# Substitutions in an antibody Fv modelled against a Kocuria palustris protein

The target is an S-layer homology domain-containing protein from Kocuria palustris, possibly a single domain of it. All structures and outcomes here are computed, and none comes from an assay.

Target sequence: GWSDGTFRPNENIHRDAMAAVAYRMAGSPAYTPPRVSPYRDVAPGSQFYKEITWARSQGLLTGWADGTFRPTADIDRNATAALLYRMSGSPAYTA

Starting Fv: VH: QVQLKESGPGLVAPSQSLSITCTVSGFSLTSRGVHWVRQPPGKGLEWLGIIFGDGFKSYDSALMSRLSISKDNSKSQVFLKMNSLQSTDTAMYYCASPDSSRYEALDYWGQGTLVTVSA VL: DVLMTQTPLSLPVSLGDQASISCRSSQILGLFDRETELEWYLQKPGQSPKLLIYKVSNRASGVPDRFSGSGSGTDFTLKISGVEAEDLGVYYCFQSSQLPLTFGGGTQLEIK

Computed backbone of the complex, before any changes:
């Protein structure tokens, strides 16, 4: 909700944005993304490439067997909650 | 009728490179991916990698520094290359392909080709 | 990467028994935004693997109804009701939900 002045926070978030949220919640750890993308639809140097590949490395947000990440697909509230629960349910301290 | 057939060198010395060809019929290489799987004698199946119809590739993480998959769409051939061979690379090598119309499972397999890495 | 752990490694049975093979993944397969892609293959001696079950529970064409698959999340099971001699061989689970794709270690079904 943008042009109408209203906003439906947390109802829809893109998968690429969710990777960025997860990365920040983890404390923005030092991470060097791979030179060659593991995903056919996420180019190196794209806006969230580091966060997406980091989330993959942690098993938090992974792609499909067709090689896509689907960065602009929406994650609904239930999937978002499951992801955040997974992060909190992995109590190993991450810096 | 989908068919895949592997052709390889048989015996290869350590430290050399392995090259195996998978020849397919019954589908176009631009329309579906081809997977490579190996099986060391007496051991389990190991997925090695895939080349998709558009040429995108993915490899097993432990082997990716030594593997290369490529293809020639016009000849219906997919190539597996593996460098720096060790005796532990002795295995039956298979190519396999899904029926892309229904699911991601590997419906079609070649007969396999045995590669022995021996000093 | 997703590690697939099969148990048991060897399963001796008498013909006509029920057999049950377990496969466990190191990560949840099929979160809310994805369908679970998990397969079972049978490899008889000297043969290429043959697809038995796809998408957890669907029998491939020509597979007898004595084979059934089930499970979700990280735990999956293949059951064979009334084992026949033609069912002997090595069974592999395989996750095709995310790259890299990974096999379980295999379960040998053999006669007592």
């Amino acid at each position: 909700g943008w042009s109408d002045g209203t906003f439906r926070p947390n109802e829809n978030i893109h998968r690429d944005a969710m990777a960025a949220v997860a990365y920040r919640m983890a404390g923005s750890p030092a991470y060097t993304p791979p030179r060659v993308s593991p995903y056919r639809d996420v180019a190196p140097g794209s806006q969230f490439y580091k966060e997406i590949t980091w989330a993959r490395s942690q098993g938090l947000l992974t792609g499909w067997a067709d090689g896509t990440f689907r960065p602009t697909a929406d994650i609904d509230r239930n999937a978002t909650a499951a992801l955040l629960y997974r992060m909190s349910g992995s109590p190993a301290y991450t810096a | 009728q989908v068919q895949l057939k592997e052709s390889g060198p048989g015996l290869v010395a350590p430290s050399q490179s392995l090259s195996i060809t998978c020849t397919v019929s019954g589908f176009s290489l631009t329309s579906r991916g081809v997977h490579w799987v190996r099986q060391p004698p007496g051991k389990g199946l190991e997925w090695l990698g895939i080349i998709f119809g558009d040429g995108f590739k993915s490899y097993d993480s432990a082997l990716m520094s030594r593997l290369s998959i490529s293809k020639d769409n016009s000849k219906s051939q997919v190539f597996l290359k593996m460098n720096s061979l060790q005796s532990t690379d002795t295995a039956m090598y298979y190519c396999a392909s899904p029926d892309s119309s229904r699911y991601e499972a590997l419906d079609y397999w070649g007969q396999g080709t045995l590669v022995t890495v021996s000093a | 990467d997703v590690l697939m752990t099969q148990t048991p490694l060897s399963l001796p049975v008498s013909l006509g028994d029920q057999a049950s093979i377990s496969c466990r993944s190191s990560q949840i397969l099929g979160l809310f935004d994805r369908e679970t892609e998990l397969e079972w293959y049978l490899q008889k001696p000297g043969q290429s693997p043959k697809l038995l079950i796809y998408k957890v529970s669907n029998r491939a064409s020509g597979v007898p109804d004595r084979f059934s698959g089930s499970g979700s999340g990280t735990d999956f099971t293949l059951k064979i009701s009334g084992v026949e001699a033609e069912d002997l061989g090595v069974y592999y689970c395989f996750q095709s939900s995310q790259l890299p794709l990974t096999f379980g270690g295999g379960t040998q079904l053999e006669i007592k």

Numbering is sequential along each chain. Binder residues are marked VH or VL, and unmarked residues belong to the target.

In the starting model, CDR-H2 lies against target loops. VH Phe52 packs against Arg40 and Asp66, VH Asp54 forms a salt bridge with Arg40, and VH Phe56 rests on Tyr39 and Arg40. In CDR-L1, VL Phe32 covers Ala79 and Ala82, while VL Arg34 hydrogen-bonds to Thr62 and Gly63 and lies against Trp64. In CDR-L3, VL Ser97 makes a backbone hydrogen bond with Ala65, VL Gln98 hydrogen-bonds to Thr62, and VL Leu99 contacts Ala65.

Each candidate is built from and compared with the reference, the best design so far, which is initially this Fv.

## VH Phe52Tyr, VL Phe32Met

Tyrosine in place of VH Phe52, with methionine in place of VL Phe32, is predicted to weaken binding. The first adds a hydroxyl beside Arg40 and Asp66, and the second puts a flexible chain where a ring covered Ala79 and Ala82. The candidate cannot be placed reliably, so its contacts offer no explanation.

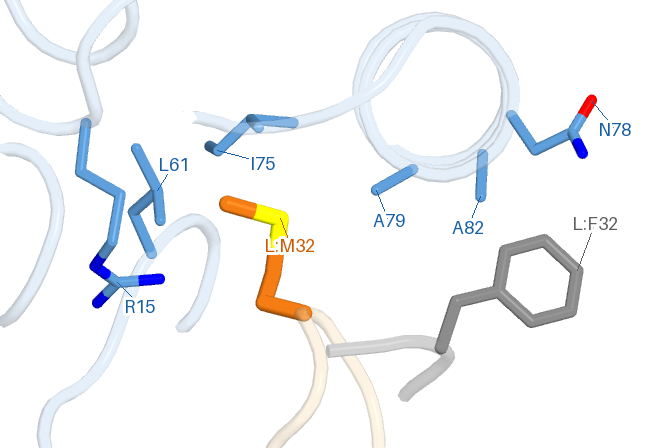
Methionine in place of VL Phe32, overlaid on the reference pose near Leu61, Ala79 and Ala82, with the old side chain gray, the new one orange and target residues blue. Here and below, any dashes link polar atoms that lie close in one sampled model; some don't hold up in repeat predictions, and the text doesn't count them.

## VH Asp54Leu, VL Ser97Asp, VL Leu101Ile

Carrying leucine in place of VH Asp54, aspartate in place of VL Ser97 and isoleucine in place of VL Leu101, the binder is greatly impaired in predicted binding. No dependable pose emerges. Leucine cannot form the salt bridge with Arg40, a plausible cost, but the two VL changes beside Ala65 may also contribute.

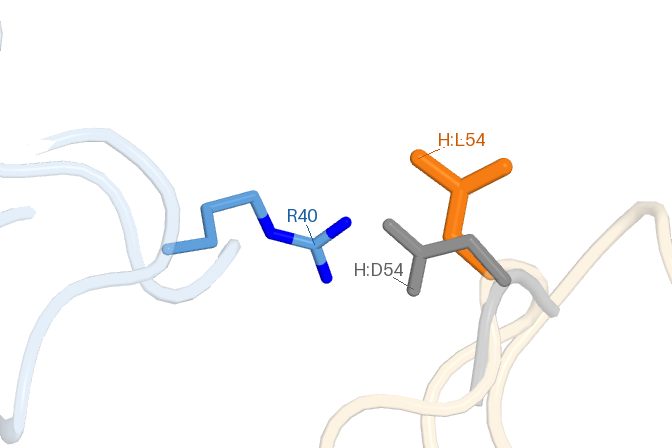
Leucine in place of VH Asp54, overlaid on the reference pose beside Arg40.

## VL Leu99Tyr, VL Pro100Lys

Computed for tyrosine in place of VL Leu99 and lysine in place of VL Pro100: much weaker binding. The leucine packed against Ala65, and the proline grazed Arg56. The new pose is uncertain, but losing proline may loosen CDR-L3, and lysine could bring a positive charge near Arg56.

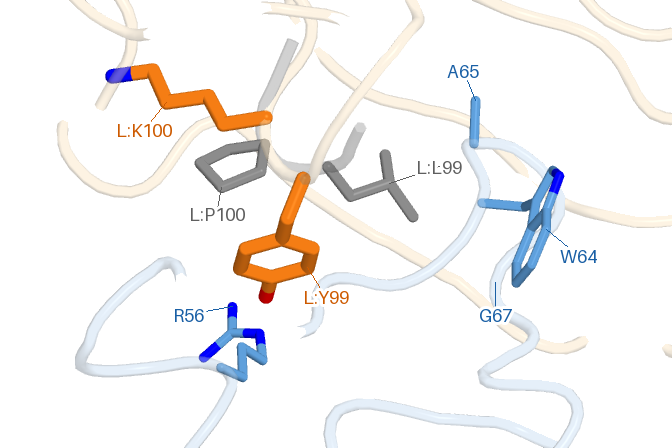
Tyrosine in place of VL Leu99 and lysine in place of VL Pro100, with Arg56, Trp64 and Ala65.

## VH Asp54Gly, VH Phe56Met, VL Phe32Met

For the candidate with glycine in place of VH Asp54 and methionine in place of both VH Phe56 and VL Phe32, predicted binding strength shrinks sharply. The charge paired with Arg40 disappears, as do the rings against Tyr39 and Ala79. Without a trustworthy pose, these losses cannot be weighed separately.

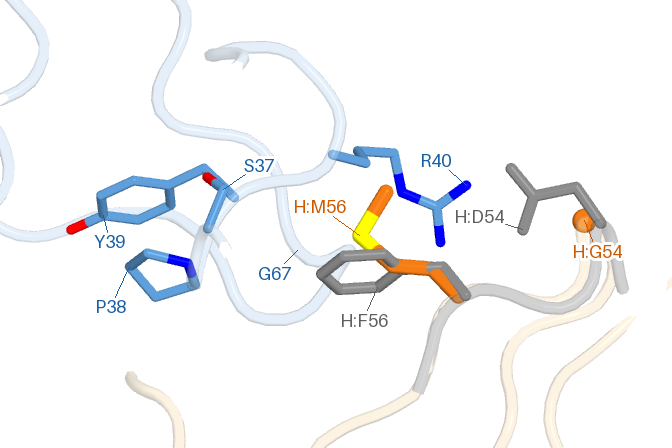
Methionine in place of VH Phe56 and glycine in place of VH Asp54, overlaid on the reference pose near Tyr39 and Arg40.

## VH Asp54Glu, VL Leu31Arg

Glutamate in place of VH Asp54, with arginine in place of VL Leu31, weakens modelled binding and leaves the pose unresolved. Glutamate retains the charge but may be too long for the original pairing with Arg40. The arginine replaces a leucine that brushed Arg86, so repulsion is another possible cause.

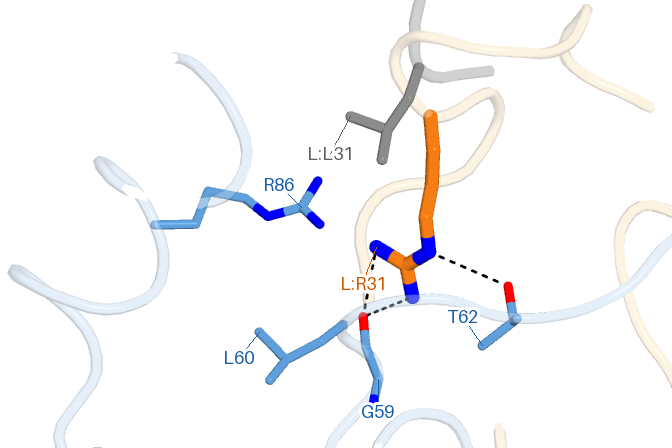
Arginine in place of VL Leu31, with Leu60, Thr62 and Arg86.

## VH Phe56Tyr, VL Leu101Phe

With tyrosine in place of VH Phe56 and phenylalanine in place of VL Leu101, the binder is impaired in expected binding. The ring on Tyr39 and Arg40 gains a hydroxyl, and a side chain at the edge of Ala65 grows. The pose is too uncertain to show which matters.

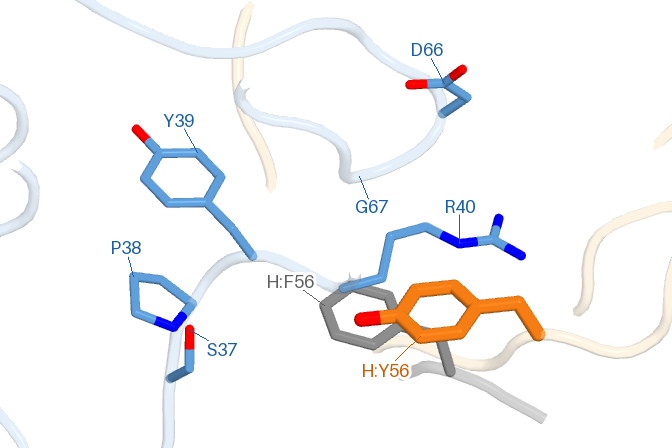
Tyrosine in place of VH Phe56, with Tyr39, Arg40 and Gly67.

## VH Phe56Trp, VH Glu104Gln

Computed for tryptophan in place of VH Phe56 and glutamine in place of VH Glu104: tighter binding. The larger ring keeps Arg40 and exchanges Tyr39 for Gly67. The glutamine, in CDR-H3, lightly touches Ala65, whereas the glutamate had no consistent contact. VL Arg34 loses its bond to the Thr62 backbone.

A broad indole suits packing against an arginine and an exposed glycine, and removing a negative charge may ease the approach to the loop bearing Asp66. Either could explain the gain. This candidate becomes the reference.

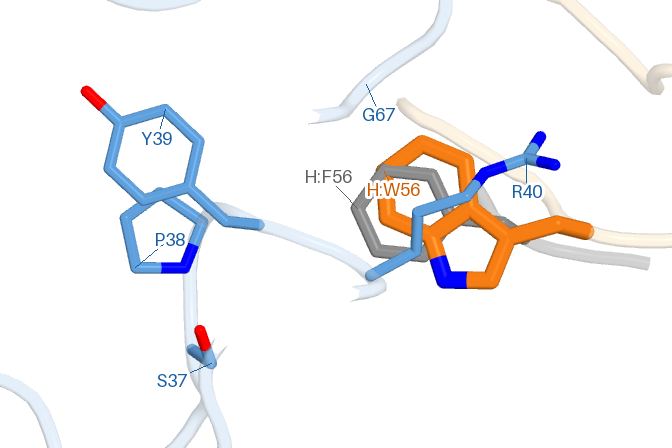
Tryptophan in place of VH Phe56, with Tyr39, Arg40 and Gly67.

## VL Ile28Asp, VL Phe32Val

For the candidate with aspartate in place of VL Ile28 and valine in place of VL Phe32, predicted binding strength grows. The isoleucine packed against Arg86, but the aspartate has no persistent partner. In the reference the phenylalanine spanned Ala79, Ala82, Leu83 and Arg86, while valine meets only Ala79.

The reduced contact does not itself explain the gain. A compact side chain may let CDR-L1 settle more easily against this helix, or the acid may complement Arg86 from a distance. Both substitutions enter the reference.

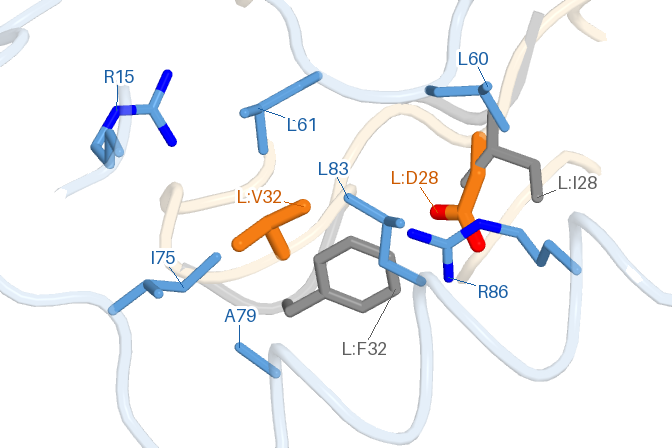
Valine in place of VL Phe32 and aspartate in place of VL Ile28, with Ala79, Leu83 and Arg86.

## VH Asp54Trp, VL Leu31Thr

Tryptophan in place of VH Asp54, with threonine in place of VL Leu31, is predicted to weaken binding greatly. No reliable pose is found. A bulky neutral ring cannot reproduce the salt bridge with Arg40, and threonine shortens a side chain that now packs against Arg86 in the reference.

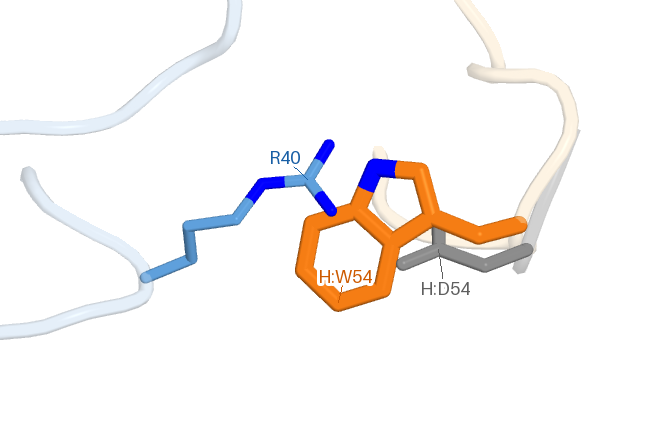
Tryptophan in place of VH Asp54, overlaid on the reference pose beside Arg40.

## VH Phe52Gly, VL Leu31Arg, VL Ser96Lys

Carrying glycine in place of VH Phe52, arginine in place of VL Leu31 and lysine in place of VL Ser96, the binder is severely impaired in modelled binding. Its placement is uncertain. Glycine removes the ring against Asp66, arginine may repel Arg86, and lysine may crowd a spot where serine just reached Ala65.

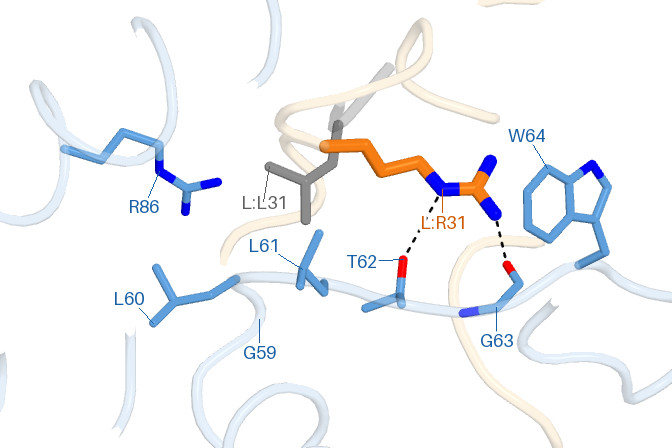
Arginine in place of VL Leu31, with Thr62, Trp64 and Arg86.

## VL Leu31Gln, VL Leu99Phe

Computed for glutamine in place of VL Leu31 and phenylalanine in place of VL Leu99: far weaker binding. Packing against Arg86 gives way to glancing contacts with Leu60, Thr62 and Arg86. The phenylalanine keeps leucine's backbone bond to Arg56 and its packing on Ala65, and adds Gly67.

Although VH Gln104 gains packing and a hydrogen bond at Ala65, the bonds from VL Ser97 to Ala65 and VL Gln98 to Thr62 are lost. VL Arg34 also approaches the like-charged Arg15. Extra packing apparently does not compensate for disturbed CDR-L3 hydrogen bonding.

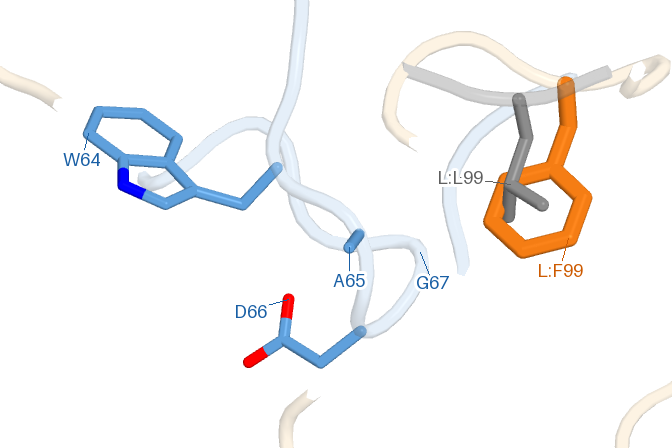
Phenylalanine in place of VL Leu99, with Trp64, Ala65 and Gly67.

## VL Val32Leu, VL Arg34Tyr

For the candidate with leucine in place of VL Val32 and tyrosine in place of VL Arg34, expected binding strength shrinks. Leucine preserves the Ala79 contact. Tyrosine keeps neither the arginine's bonds to Thr62 and Gly63 nor its packing against Trp64, and a salt bridge between VL Asp33 and Arg15 also disappears. Losing arginine's long reach and hydrogen-bond donors is the likelier cause.

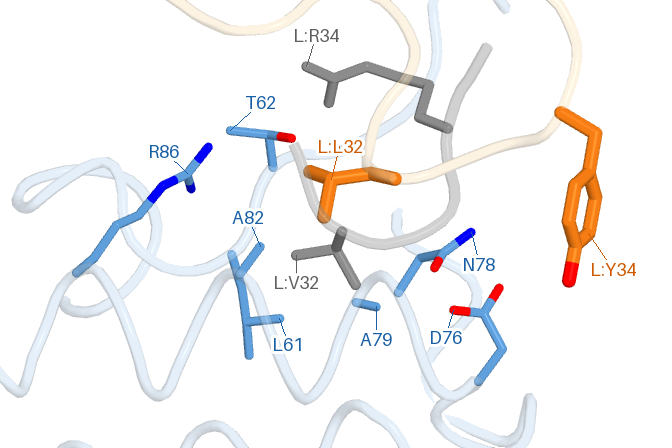
Leucine in place of VL Val32 and tyrosine in place of VL Arg34, with Leu61, Thr62 and Ala79.

## VH Phe52Gln, VL Leu31Phe

Glutamine in place of VH Phe52, with phenylalanine in place of VL Leu31, markedly weakens predicted binding. Glutamine still meets Asp66, while the new ring lies on Thr62 instead of Arg86. VL Asp28 gains a salt bridge with Arg86 and VH Gln104 packs against Ala65, but VL Ser97 loses its backbone bond, suggesting a less favorable seating of the loop.

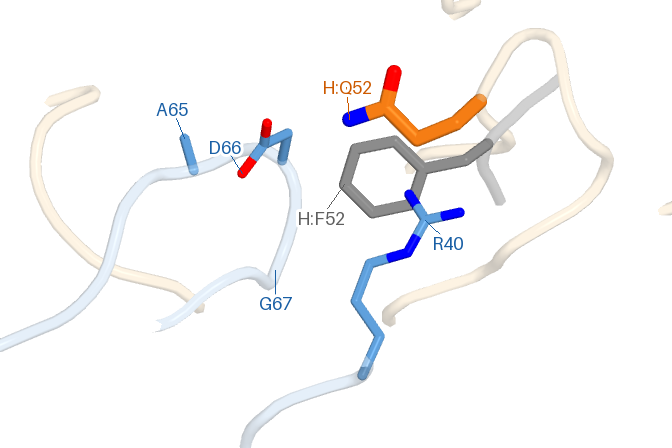
Glutamine in place of VH Phe52, with Arg40, Ala65 and Asp66.

## VL Gln98Ile, VL Leu99Phe

With isoleucine in place of VL Gln98 and phenylalanine in place of VL Leu99, the binder is greatly impaired in computed binding. The pose is undetermined. Isoleucine lacks the amide that bonded to Thr62, and phenylalanine again adds bulk beside Ala65, where leucine may fit better.

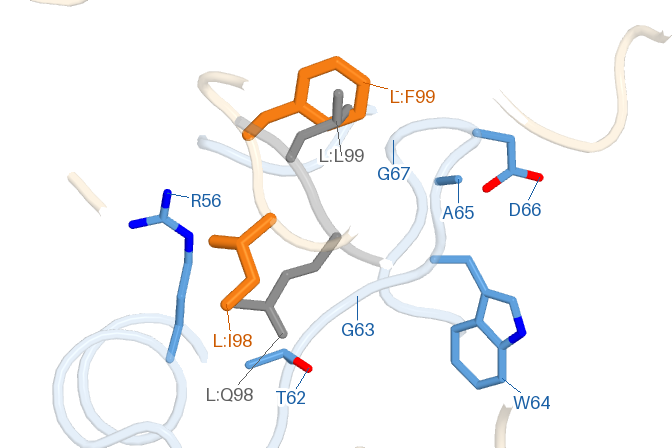
Phenylalanine in place of VL Leu99 and isoleucine in place of VL Gln98, with Arg56, Thr62 and Ala65.

## VH Pro98Ser, VH Tyr103Pro, VL Leu31Asn

Computed for serine in place of VH Pro98, proline in place of VH Tyr103 and asparagine in place of VL Leu31: tighter binding. Neither CDR-H3 position makes lasting target contact before or after. Where leucine packed against Arg86, asparagine hydrogen-bonds to the backbones of Gly59 and Thr62 and to the Thr62 side chain. It also packs against Thr62, and its own backbone bonds to Arg86.

A short amide can both donate and accept hydrogen bonds, which suits this exposed loop. That network is the most visible explanation, although reshaping of CDR-H3 may contribute. All three substitutions pass into the reference.

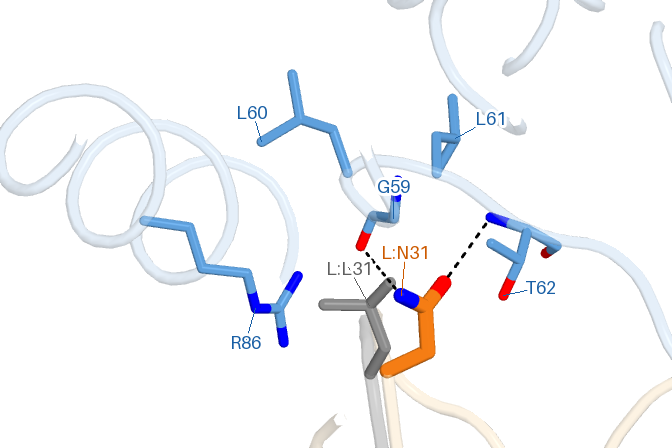
Asparagine in place of VL Leu31, with Gly59, Thr62 and Arg86.

## VH Phe52Pro, VL Asn31Leu

For the candidate with proline in place of VH Phe52 and leucine in place of VL Asn31, predicted binding strength falls steeply. Proline retains Asp66 but loses Arg40, which the reference phenylalanine also contacts. Leucine packs against Thr62 without any of asparagine's hydrogen bonds.

VL Val32 leaves Ala79, and VL Ser97 and VL Gln98 lose their bonds. New contacts from VH Ile50 and VH Gln104 to Ala65, and from VL Gly30 to Arg86, appear insufficient to compensate.

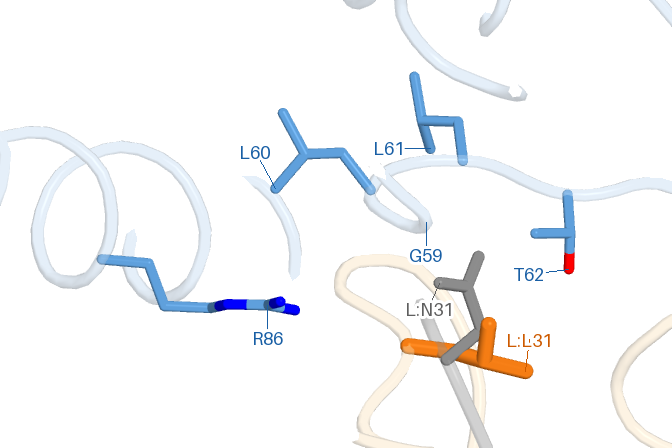
Leucine in place of VL Asn31, with Gly59, Thr62 and Arg86.

## VL Asp28Glu, VL Asn31Thr

Glutamate in place of VL Asp28, with threonine in place of VL Asn31, greatly weakens modelled binding. Glutamate forms a salt bridge with Arg86, which aspartate only skimmed. Threonine, though polar, keeps just the packing against Thr62. VL Val32 loses contact with Leu61, and VL Ser97 loses its bond to Ala65. The lost hydrogen bonds probably outweigh the new charge pair.

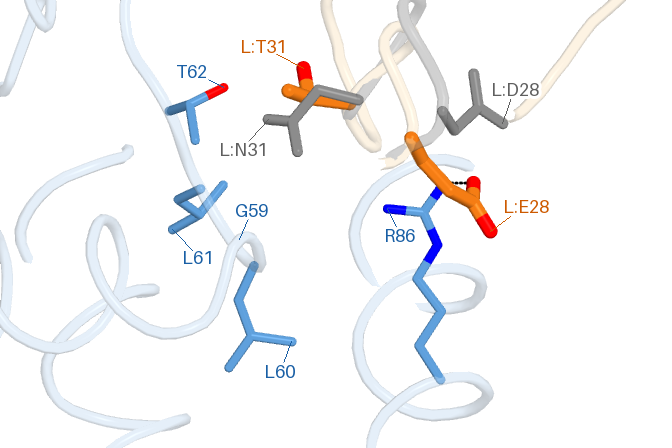
Threonine in place of VL Asn31 and glutamate in place of VL Asp28, with Gly59, Thr62 and Arg86.

## The final design and the target's preferences

The best design carries VH Trp56, VH Ser98, VH Pro103, VH Gln104, VL Asp28, VL Asn31 and VL Val32. It is predicted to bind far better than the starting Fv, with a confidently modelled interface.

Final Fv: VH: QVQLKESGPGLVAPSQSLSITCTVSGFSLTSRGVHWVRQPPGKGLEWLGIIFGDGWKSYDSALMSRLSISKDNSKSQVFLKMNSLQSTDTAMYYCASSDSSRPQALDYWGQGTLVTVSA VL: DVLMTQTPLSLPVSLGDQASISCRSSQDLGNVDRETELEWYLQKPGQSPKLLIYKVSNRASGVPDRFSGSGSGTDFTLKISGVEAEDLGVYYCFQSSQLPLTFGGGTQLEIK

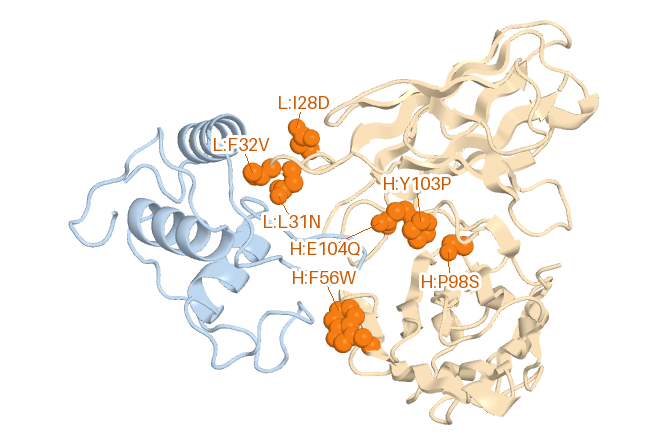
The final complex, with the target pale blue, the binder pale orange and side chains that differ from the start as orange spheres.

Because substitutions were always combined, individual preferences remain inferences. Around Arg40, the predictions favor a short acid flanked by aromatic rings. VH Asp54 supplies the salt bridge, VH Phe52 packs against Arg40 and Asp66, and VH Trp56 covers Tyr39, Arg40 and Gly67.

Along the loop from Gly59 to Ala65, they favor precisely placed hydrogen bonds. These come from the short amide of VL Asn31, the guanidinium of VL Arg34, the amide of VL Gln98 and the backbone of VL Ser97. Modest aliphatic side chains complete the interface: VL Val32 lies against Leu61, Ala79 and Leu83, and VL Leu99 against Ala65, with its backbone bonded to Arg56.

The predictions disfavor replacing VH Phe52 or VH Asp54, putting a ring at VL position 99, and giving VL position 31 a long, basic or hydrophobic side chain, or even threonine. They also argue against gaining packing or an Arg86 salt bridge at the expense of the hydrogen bonds to Thr62 and Ala65.